# Mutating a minibinder against a Tox-REase-5 domain

The target is a Tox-REase-5 domain-containing protein from Sphingobacteriaceae.

Target sequence: MKFNGINNGTLLEAKSSYDNFVNKNGEFQDWFIGKDPLVDQARRQLEAANGSVIEWNFSSQKSLNATKTLFEQNNIRSILLKYTPIN

Starting binder sequence: SKQEKERKFREQFKKAFKEAKKMSKEDRKEFVTIVIEIFAEMAKQYPGFKDLLKQMEKVFLEMKNELN

A model of the two together, with the target as the first chain:
């Protein structure tokens, strides 16, 4: 399993902006093909982490919030979602 | 199952293509750029669907090139 980096035992993942795939309710469109890959990636990372903290960094609050909702809907609650406007 | 995942990819591909066509040229260019990234990463993530996903990526690359 690959991560974008490691900082002080935290496994780091940088995510692209998905704003164009977020509806007016702040959720990913039902047709957004990236939903299953995001959930699959998160689950594989959690399996590989062995207790390490995982942090996903977003350059957009909108994409962060949509990912948060997606993870809640899929019972993924252990990944830190961080807004990093430079990334 | 593999057959069901392929069906979902094709269905979502068709809908993403339709949504892109509804957008202004400026919005469509941004949208398609991200879709291309997603398919490229999916081809790495799901090697059993690599050929299919690269074909889908190519369709959006062609759409992006037509916008330039």
């Amino acid at each position: 399993m690959k991560f974008n980096g490691i900082n002080n035992g935290t496994l780091l993942e940088a995510k692209s902006s998905y704003d164009n795939f977020v509806n007016k309710n702040g959720e990913f469109q039902d047709w957004f093909i990236g939903k299953d890959p995001l959930v699959d990636q998160a689950r594989r990372q959690l399996e590989a982490a062995n207790g390490s903290v995982i942090e996903w960094n977003f350059s957009s609050q909108k994409s962060l919030n949509a990912t948060k909702t997606l993870f809640e809907q899929n019972n993924i609650r252990s990944i830190l979602l961080k807004y990093t406007p430079i990334n | 199952s593999k057959q069901e995942k392929e069906r979902k990819f094709r269905e979502q591909f068709k809908k993403a293509f339709k949504e892109a066509k509804k957008m202004s040229k400026e919005d469509r260019k941004e949208f398609v750029t991200i879709v291309i990234e997603i398919f490229a990463e999916m081809a790495k993530q799901y090697p059993g669907f690599k050929d299919l996903l690269k074909q889908m990526e190519k369709v959006f690359l062609e759409m992006k090139n037509e916008l330039n």

All structures and outcomes here are computed predictions, and none comes from an experiment.

## Contacts with target W31, F21 and the P37 helix

Is predicted binding up, down or flat after the binder mutations E19->V/Y46->I?

Down. In the starting design, binder E19 lies against target W31, while Y46, in a binder loop, touches target P37 and hydrogen-bonds to D40. Isoleucine cannot make that bond, which may matter, but the variant has no reliable modelled pose and neither mutation is tested alone. The starting sequence remains the working design.

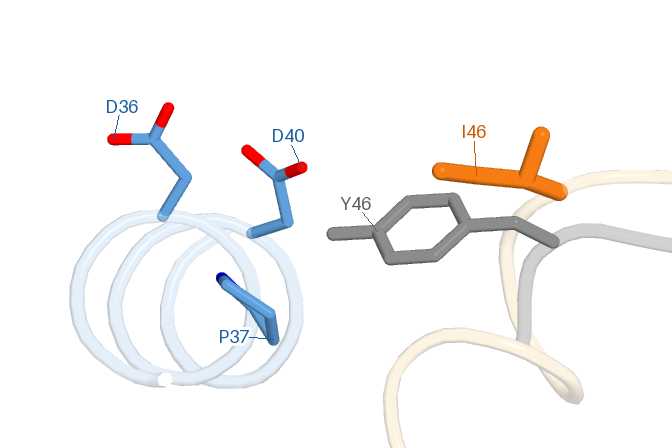
Y46->I is overlaid on the earlier pose near target D36, P37 and D40, with the old side chain gray, the new one orange and target residues blue. Each close-up shows one of several predicted models, with close polar atoms joined by dashes; the discussion ignores those that don't recur across predictions.

If E6->R/S24->G/F31->A goes into the binder, is the modelled complex more or less stable?

More stable, and this variant becomes the working design. Binder positions 6 and 24 make no lasting target contact before or after. On helix 2, F31 touches target N20, F21 and W31, whereas alanine reaches only F21. Binder E30 and Q45 gain hydrogen bonds to target N20 and R44, while helix 1 loses some packing. Removing the bulky ring may let helix 2 settle differently, though the credit belongs to the mutations as a group.

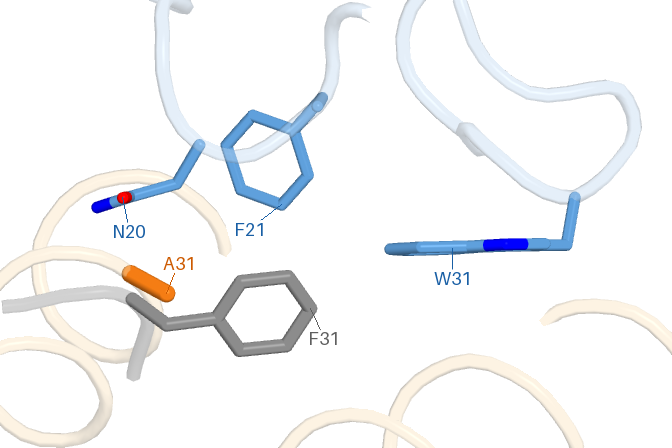
F31->A is shown with target N20, F21 and W31.

How does predicted affinity respond to V35->L?

It rises, and the mutation is kept. Both side chains reach from helix 2 to target F21, but leucine is longer and probably fits the ring more snugly. Binder A16 also regains contact with target W31, although binder I38 leaves target I33 and Q45 loses its hydrogen bond to target R44.

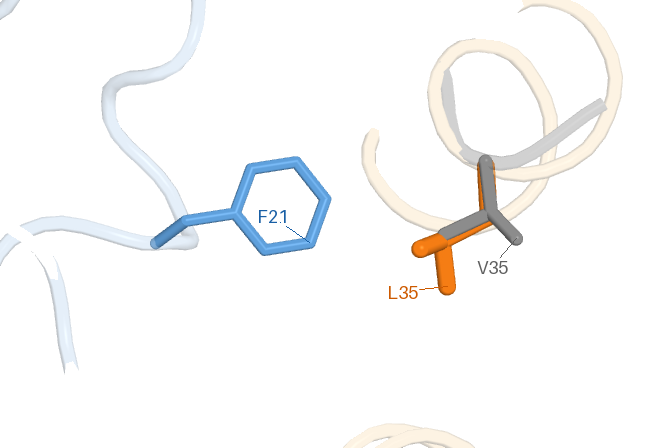
V35->L is shown beside target F21.

Does E19->L/F39->M/Q45->S send predicted binding up or down, or leave it flat?

Far down, so the working design stands. Binder E19, F39 and Q45 rest against target W31, I33 and R44, respectively. The variant cannot be placed on the target with confidence, so its contacts are unknown. Disturbing several parts of the interface together may be too much.

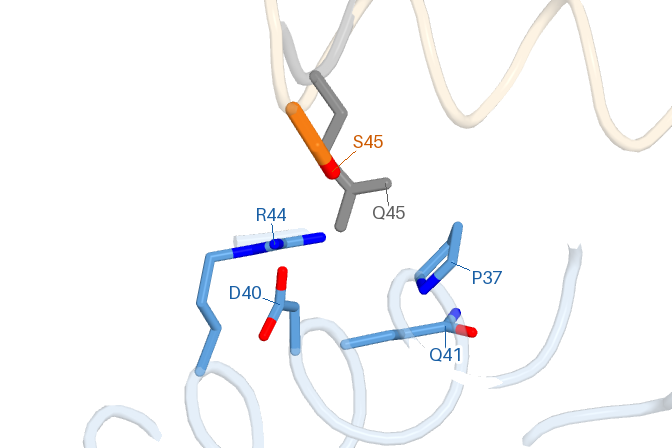
Q45->S is overlaid on the earlier pose near target P37, D40, Q41 and R44.

Would E19->L/I34->L make the predicted complex more or less stable?

About equally stable, and neither mutation is kept. Binder L19 retains target W31 and adds F21, while L34, on helix 2, touches target Y18 and F21 as isoleucine does. New contacts from binder Q12, I38 and M42 may offset the loss of polar links to target D36, S16 and D40. L19 is tolerated here, so it seems unlikely to explain the previous drop alone.

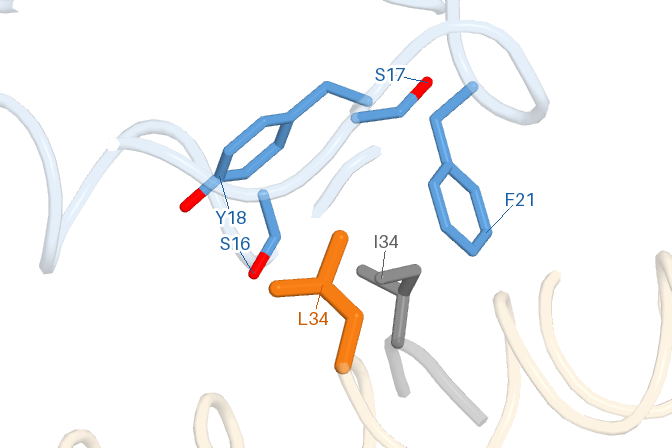
I34->L is shown with target S16, S17, Y18 and F21.

What happens to predicted affinity with E19->D?

It falls sharply, and E19 stays. Aspartate keeps the charge and still touches target W31, but has less hydrocarbon to offer the ring than glutamate or leucine. Binder K8 also loses its salt bridge to target D36. The previous variant loses that bridge at no net cost, however, so the contacts do not fully explain the fall.

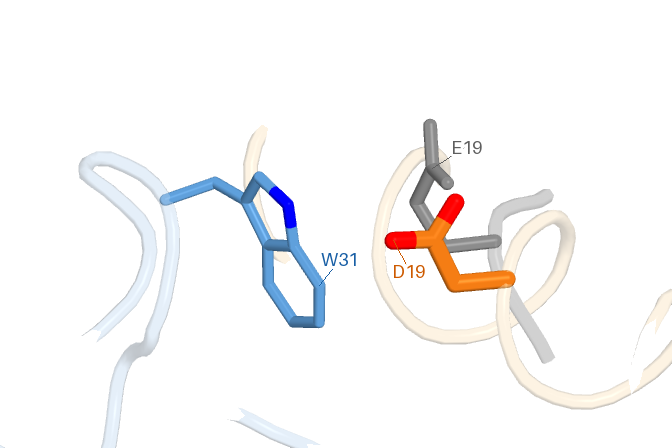
E19->D is shown beside target W31.

## Around target N20 and the polar rim

After D27->E/A31->G/Q45->E, is computed binding up, down or flat?

Far down, with no dependable pose, and the variant is set aside. In the working design, binder D27 makes a backbone hydrogen bond with target N20, A31 touches target N20 and F21, and Q45 meets target R44. Glycine may remove packing and loosen helix 2, and E45 could be repelled by target D40, but neither idea is tested separately.

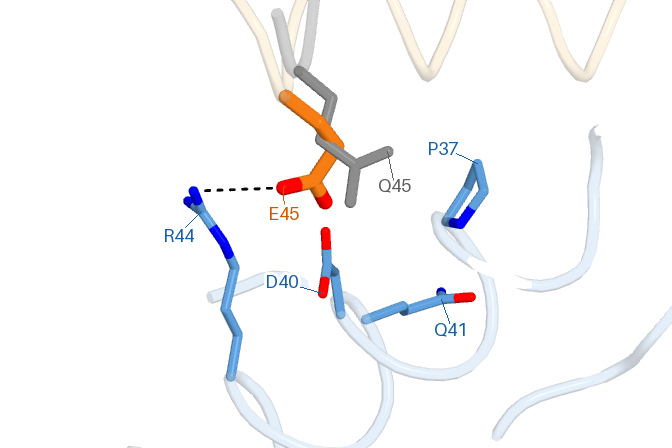
Q45->E is shown with target P37, D40, Q41 and R44.

With K15->R/E30->S in the binder, is the complex expected to be more or less stable?

More stable, and both mutations join the working design. On helix 1, arginine takes over lysine's contact with target W31, and its flat, charged end is well suited to an aromatic ring. On helix 2, E30 only grazes target N20, whereas serine hydrogen-bonds to it. Either change, or both, could account for the gain.

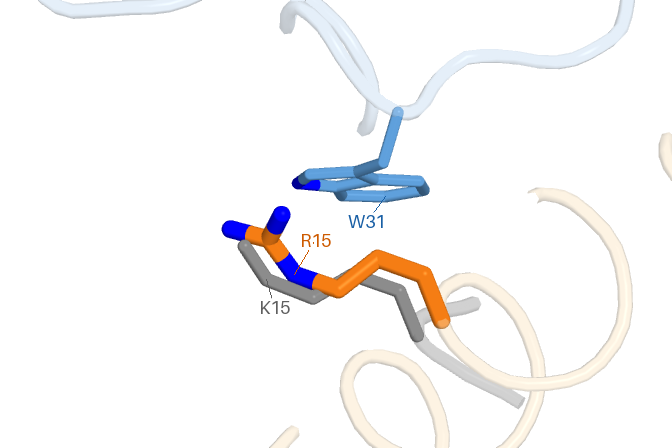
K15->R is shown beside target W31.

How does E41->F affect predicted affinity?

It falls steeply, so E41 is retained. This helix 2 glutamate forms a salt bridge with target K2, while phenylalanine merely brushes target Q41. The likely cost is giving up a charge pair for a large nonpolar ring that finds little to cover.

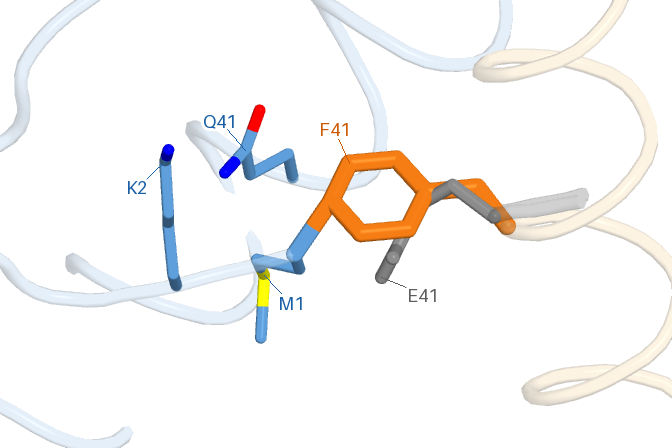
E41->F is shown with target M1, K2 and Q41.

## The target's W31–I33 loop and nearby Y18

Is predicted binding up, down or flat with A16->Y?

Far down, and alanine stays. A16, on helix 1, touches target W31, and tyrosine extends this to F21, F32 and I33. Other contacts appear too, but binder S30 and A31 lose target N20, and L35 loses target F21. The large ring probably crowds helix 2 out of position, so a longer list of contacts need not mean a better fit.

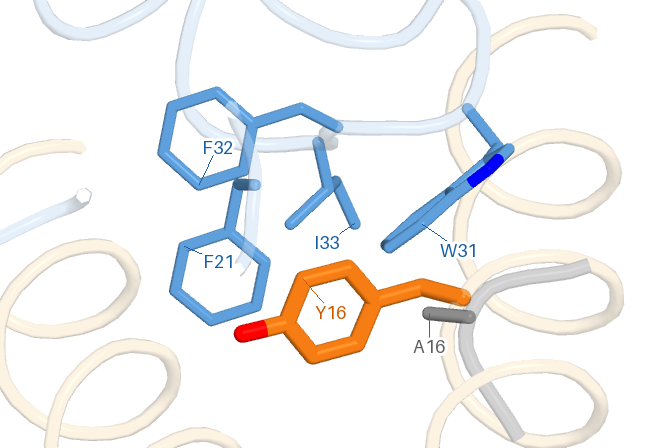
A16->Y is shown with target F21, W31, F32 and I33.

If the binder takes Q12->W/F13->I, does the modelled complex become more or less stable?

Much less stable, so neither mutation is kept. Binder Q12 touches target I33, and tryptophan adds W31. Binder I13 meets target I33 more fully than F13 does. However, the salt bridge from K8 to target D36 and the hydrogen bond from S30 to target N20 disappear. Reshaping helix 1 may shift the binder, though either mutation could be responsible.

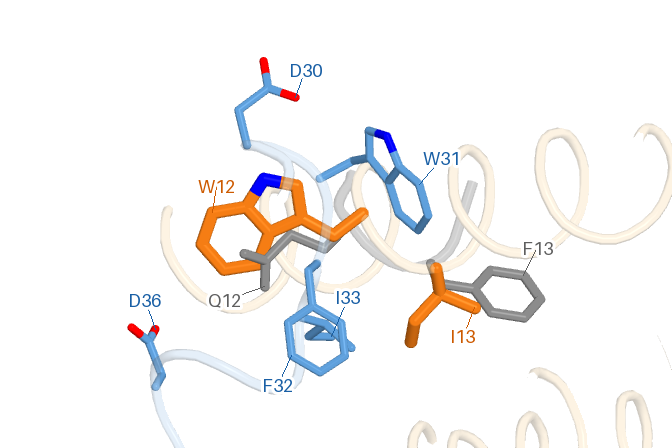
Q12->W/F13->I is shown with target D30, W31, F32, I33 and D36.

What change in predicted affinity follows Q12->M/L35->M/M42->F?

A large fall, leaving the working design unchanged. Binder Q12 and M42 both touch target I33, M42 also covers target P37, and L35 meets target F21. No trustworthy pose emerges for the variant. A rigid ring at position 42 may fit less well than flexible methionine, but the cause is unresolved.

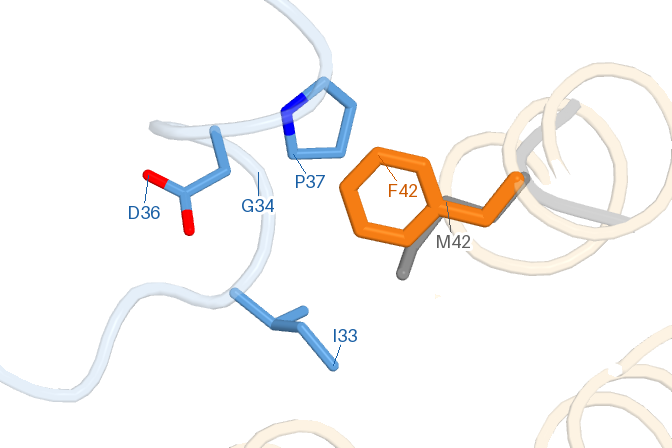
M42->F is overlaid on the earlier pose near target I33, G34, D36 and P37.

Up, down or flat: where does I38->K/E41->W leave predicted binding?

Down, and the variant is dropped. Binder I38 rests on target F32 and G34. Lysine leaves F32, touches target Y18, I33, G34 and P37, and brings its positive charge near the target's own K15. Binder W41 lies against target P37 and D40 but forfeits the salt bridge to K2. Repulsion and lost polar links, including those to target D36 and N20, plausibly outweigh the new packing.

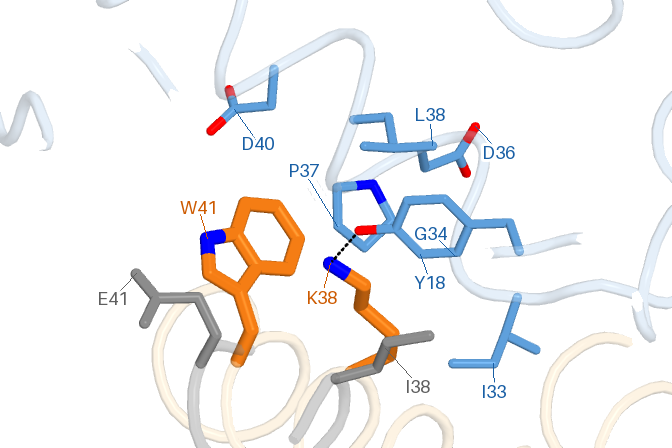
I38->K/E41->W is shown with target Y18, I33, G34, P37 and D40.

Would the predicted complex be more or less stable with Q12->L?

More stable, and L12 enters the working design. Leucine keeps glutamine's contact with target I33 and adds W31, with no losses elsewhere. A medium-sized nonpolar side chain seems to suit this hydrophobic patch. Tryptophan and methionine appear here only alongside other mutations, so they cannot be compared directly with leucine.

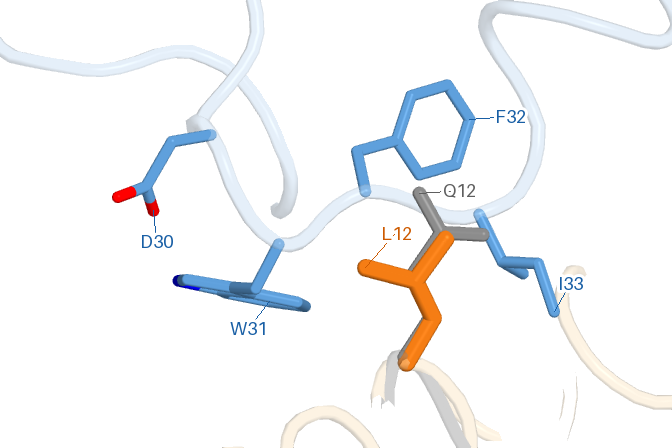
Q12->L is shown with target D30, W31, F32 and I33.

What does D27->Q/I34->T do to predicted affinity?

It rises, and both mutations are carried forward. Binder position 27 only skims target N20 in either form. Threonine keeps isoleucine's contacts with target Y18 and F21, while binder I38 trades target G34 for Y18 and Y46 gains target P37. The smaller residue at 34 may let helix 2 sit closer, though its effect is not separated from that of Q27.

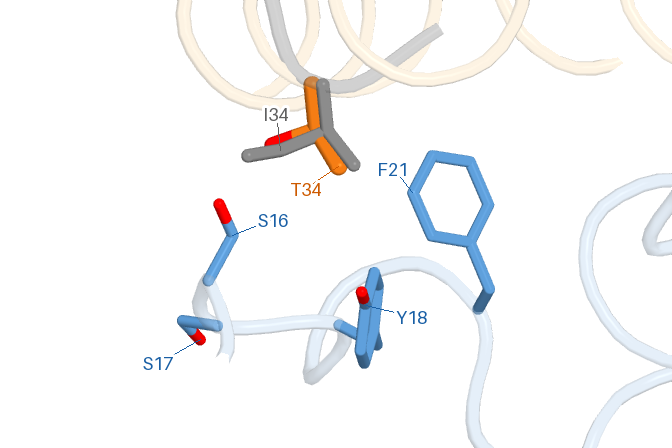
I34->T is shown with target S16, S17, Y18 and F21.

## Binder helix 1, from target D40 to W31

Is expected binding up, down or flat following K5->R/Q55->F?

Flat, so the working design stays. Binder K5 has no persistent target contact, whereas arginine forms a salt bridge with target D40, against which binder Y46 now also rests. Position 55, on helix 3, has no stable target partner either way.

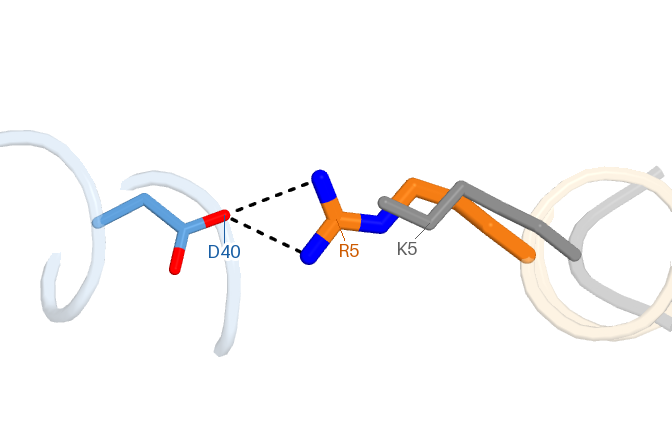
K5->R, from the paired variant, is shown beside target D40.

If K5->R goes in alone, is the computed complex more or less stable?

About equally stable, and lysine is retained. Arginine again bridges to target D40, but also approaches the positive target R44. Repulsion, or the cost of shedding water, may cancel the benefit. The result suggests that Q55->F is not masking a gain in the paired variant.

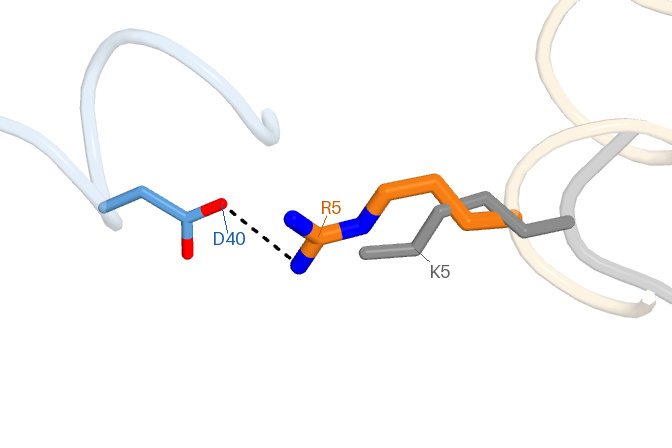
K5->R alone is shown beside target D40.

How does predicted affinity change with L12->N/L35->P?

It falls a long way, and the variant, which has no reliable pose, is discarded. Binder L12 covers target W31 and I33, and L35 meets target F21. Asparagine is shorter and polar, and proline tends to break helices, so both mutations may contribute.

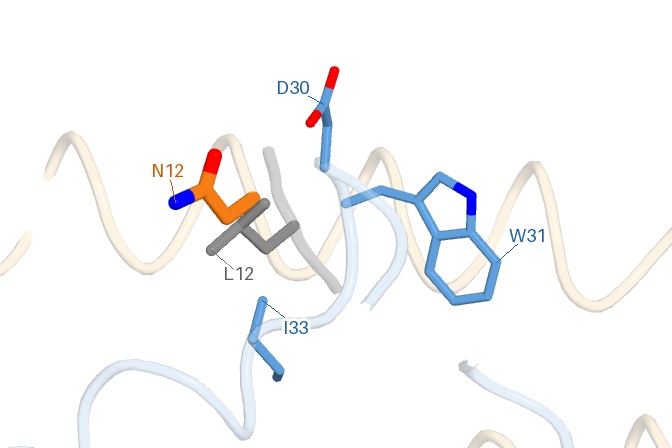
L12->N is shown with target D30, W31 and I33.

## What the target wants from a binder

The best design carries E6->R/Q12->L/K15->R/S24->G/D27->Q/E30->S/F31->A/I34->T/V35->L. Its interface is modelled confidently, and it is predicted to bind far better than the starting design.

Final binder sequence: SKQEKRRKFRELFKRAFKEAKKMGKEQRKSAVTTLIEIFAEMAKQYPGFKDLLKQMEKVFLEMKNELN

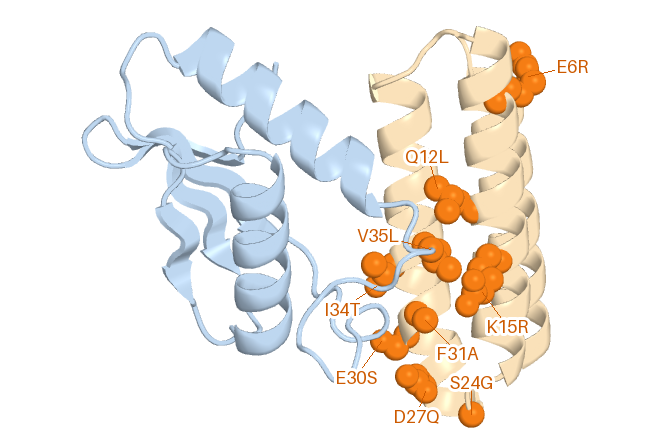
The whole final complex shows the target in pale blue, the binder in pale orange and side chains that differ from the start as orange spheres.

The predictions favor close, uncrowded packing on the hydrophobic residues of the target's loops. On binder helix 1, nonpolar L12, small A16 and the long side chains of R15 and E19 surround target W31. On helix 2, compact A31 and T34 join L35 against target F21, while hydrophobic I38, F39 and M42 cover target Y18, F32, I33 and P37. The leucines at 12 and 35 have the clearest support, since each improves the prediction alone.

At the rim, the predictions favor polar partners: binder K8 for target D36, S30 for target N20, E37 for target S16, Q45 for target R44 and Y46 for target D40. They also favor keeping binder E41, although its bridge to target K2 is not among the final contacts. An extra salt bridge from position 5 brings no clear gain.

The predictions argue against tyrosine at binder position 16, aspartate at 19 and aromatic rings at 41. With less certainty, because the mutations come in combination, they also disfavor a positive charge at 38 and glycine or proline within helix 2.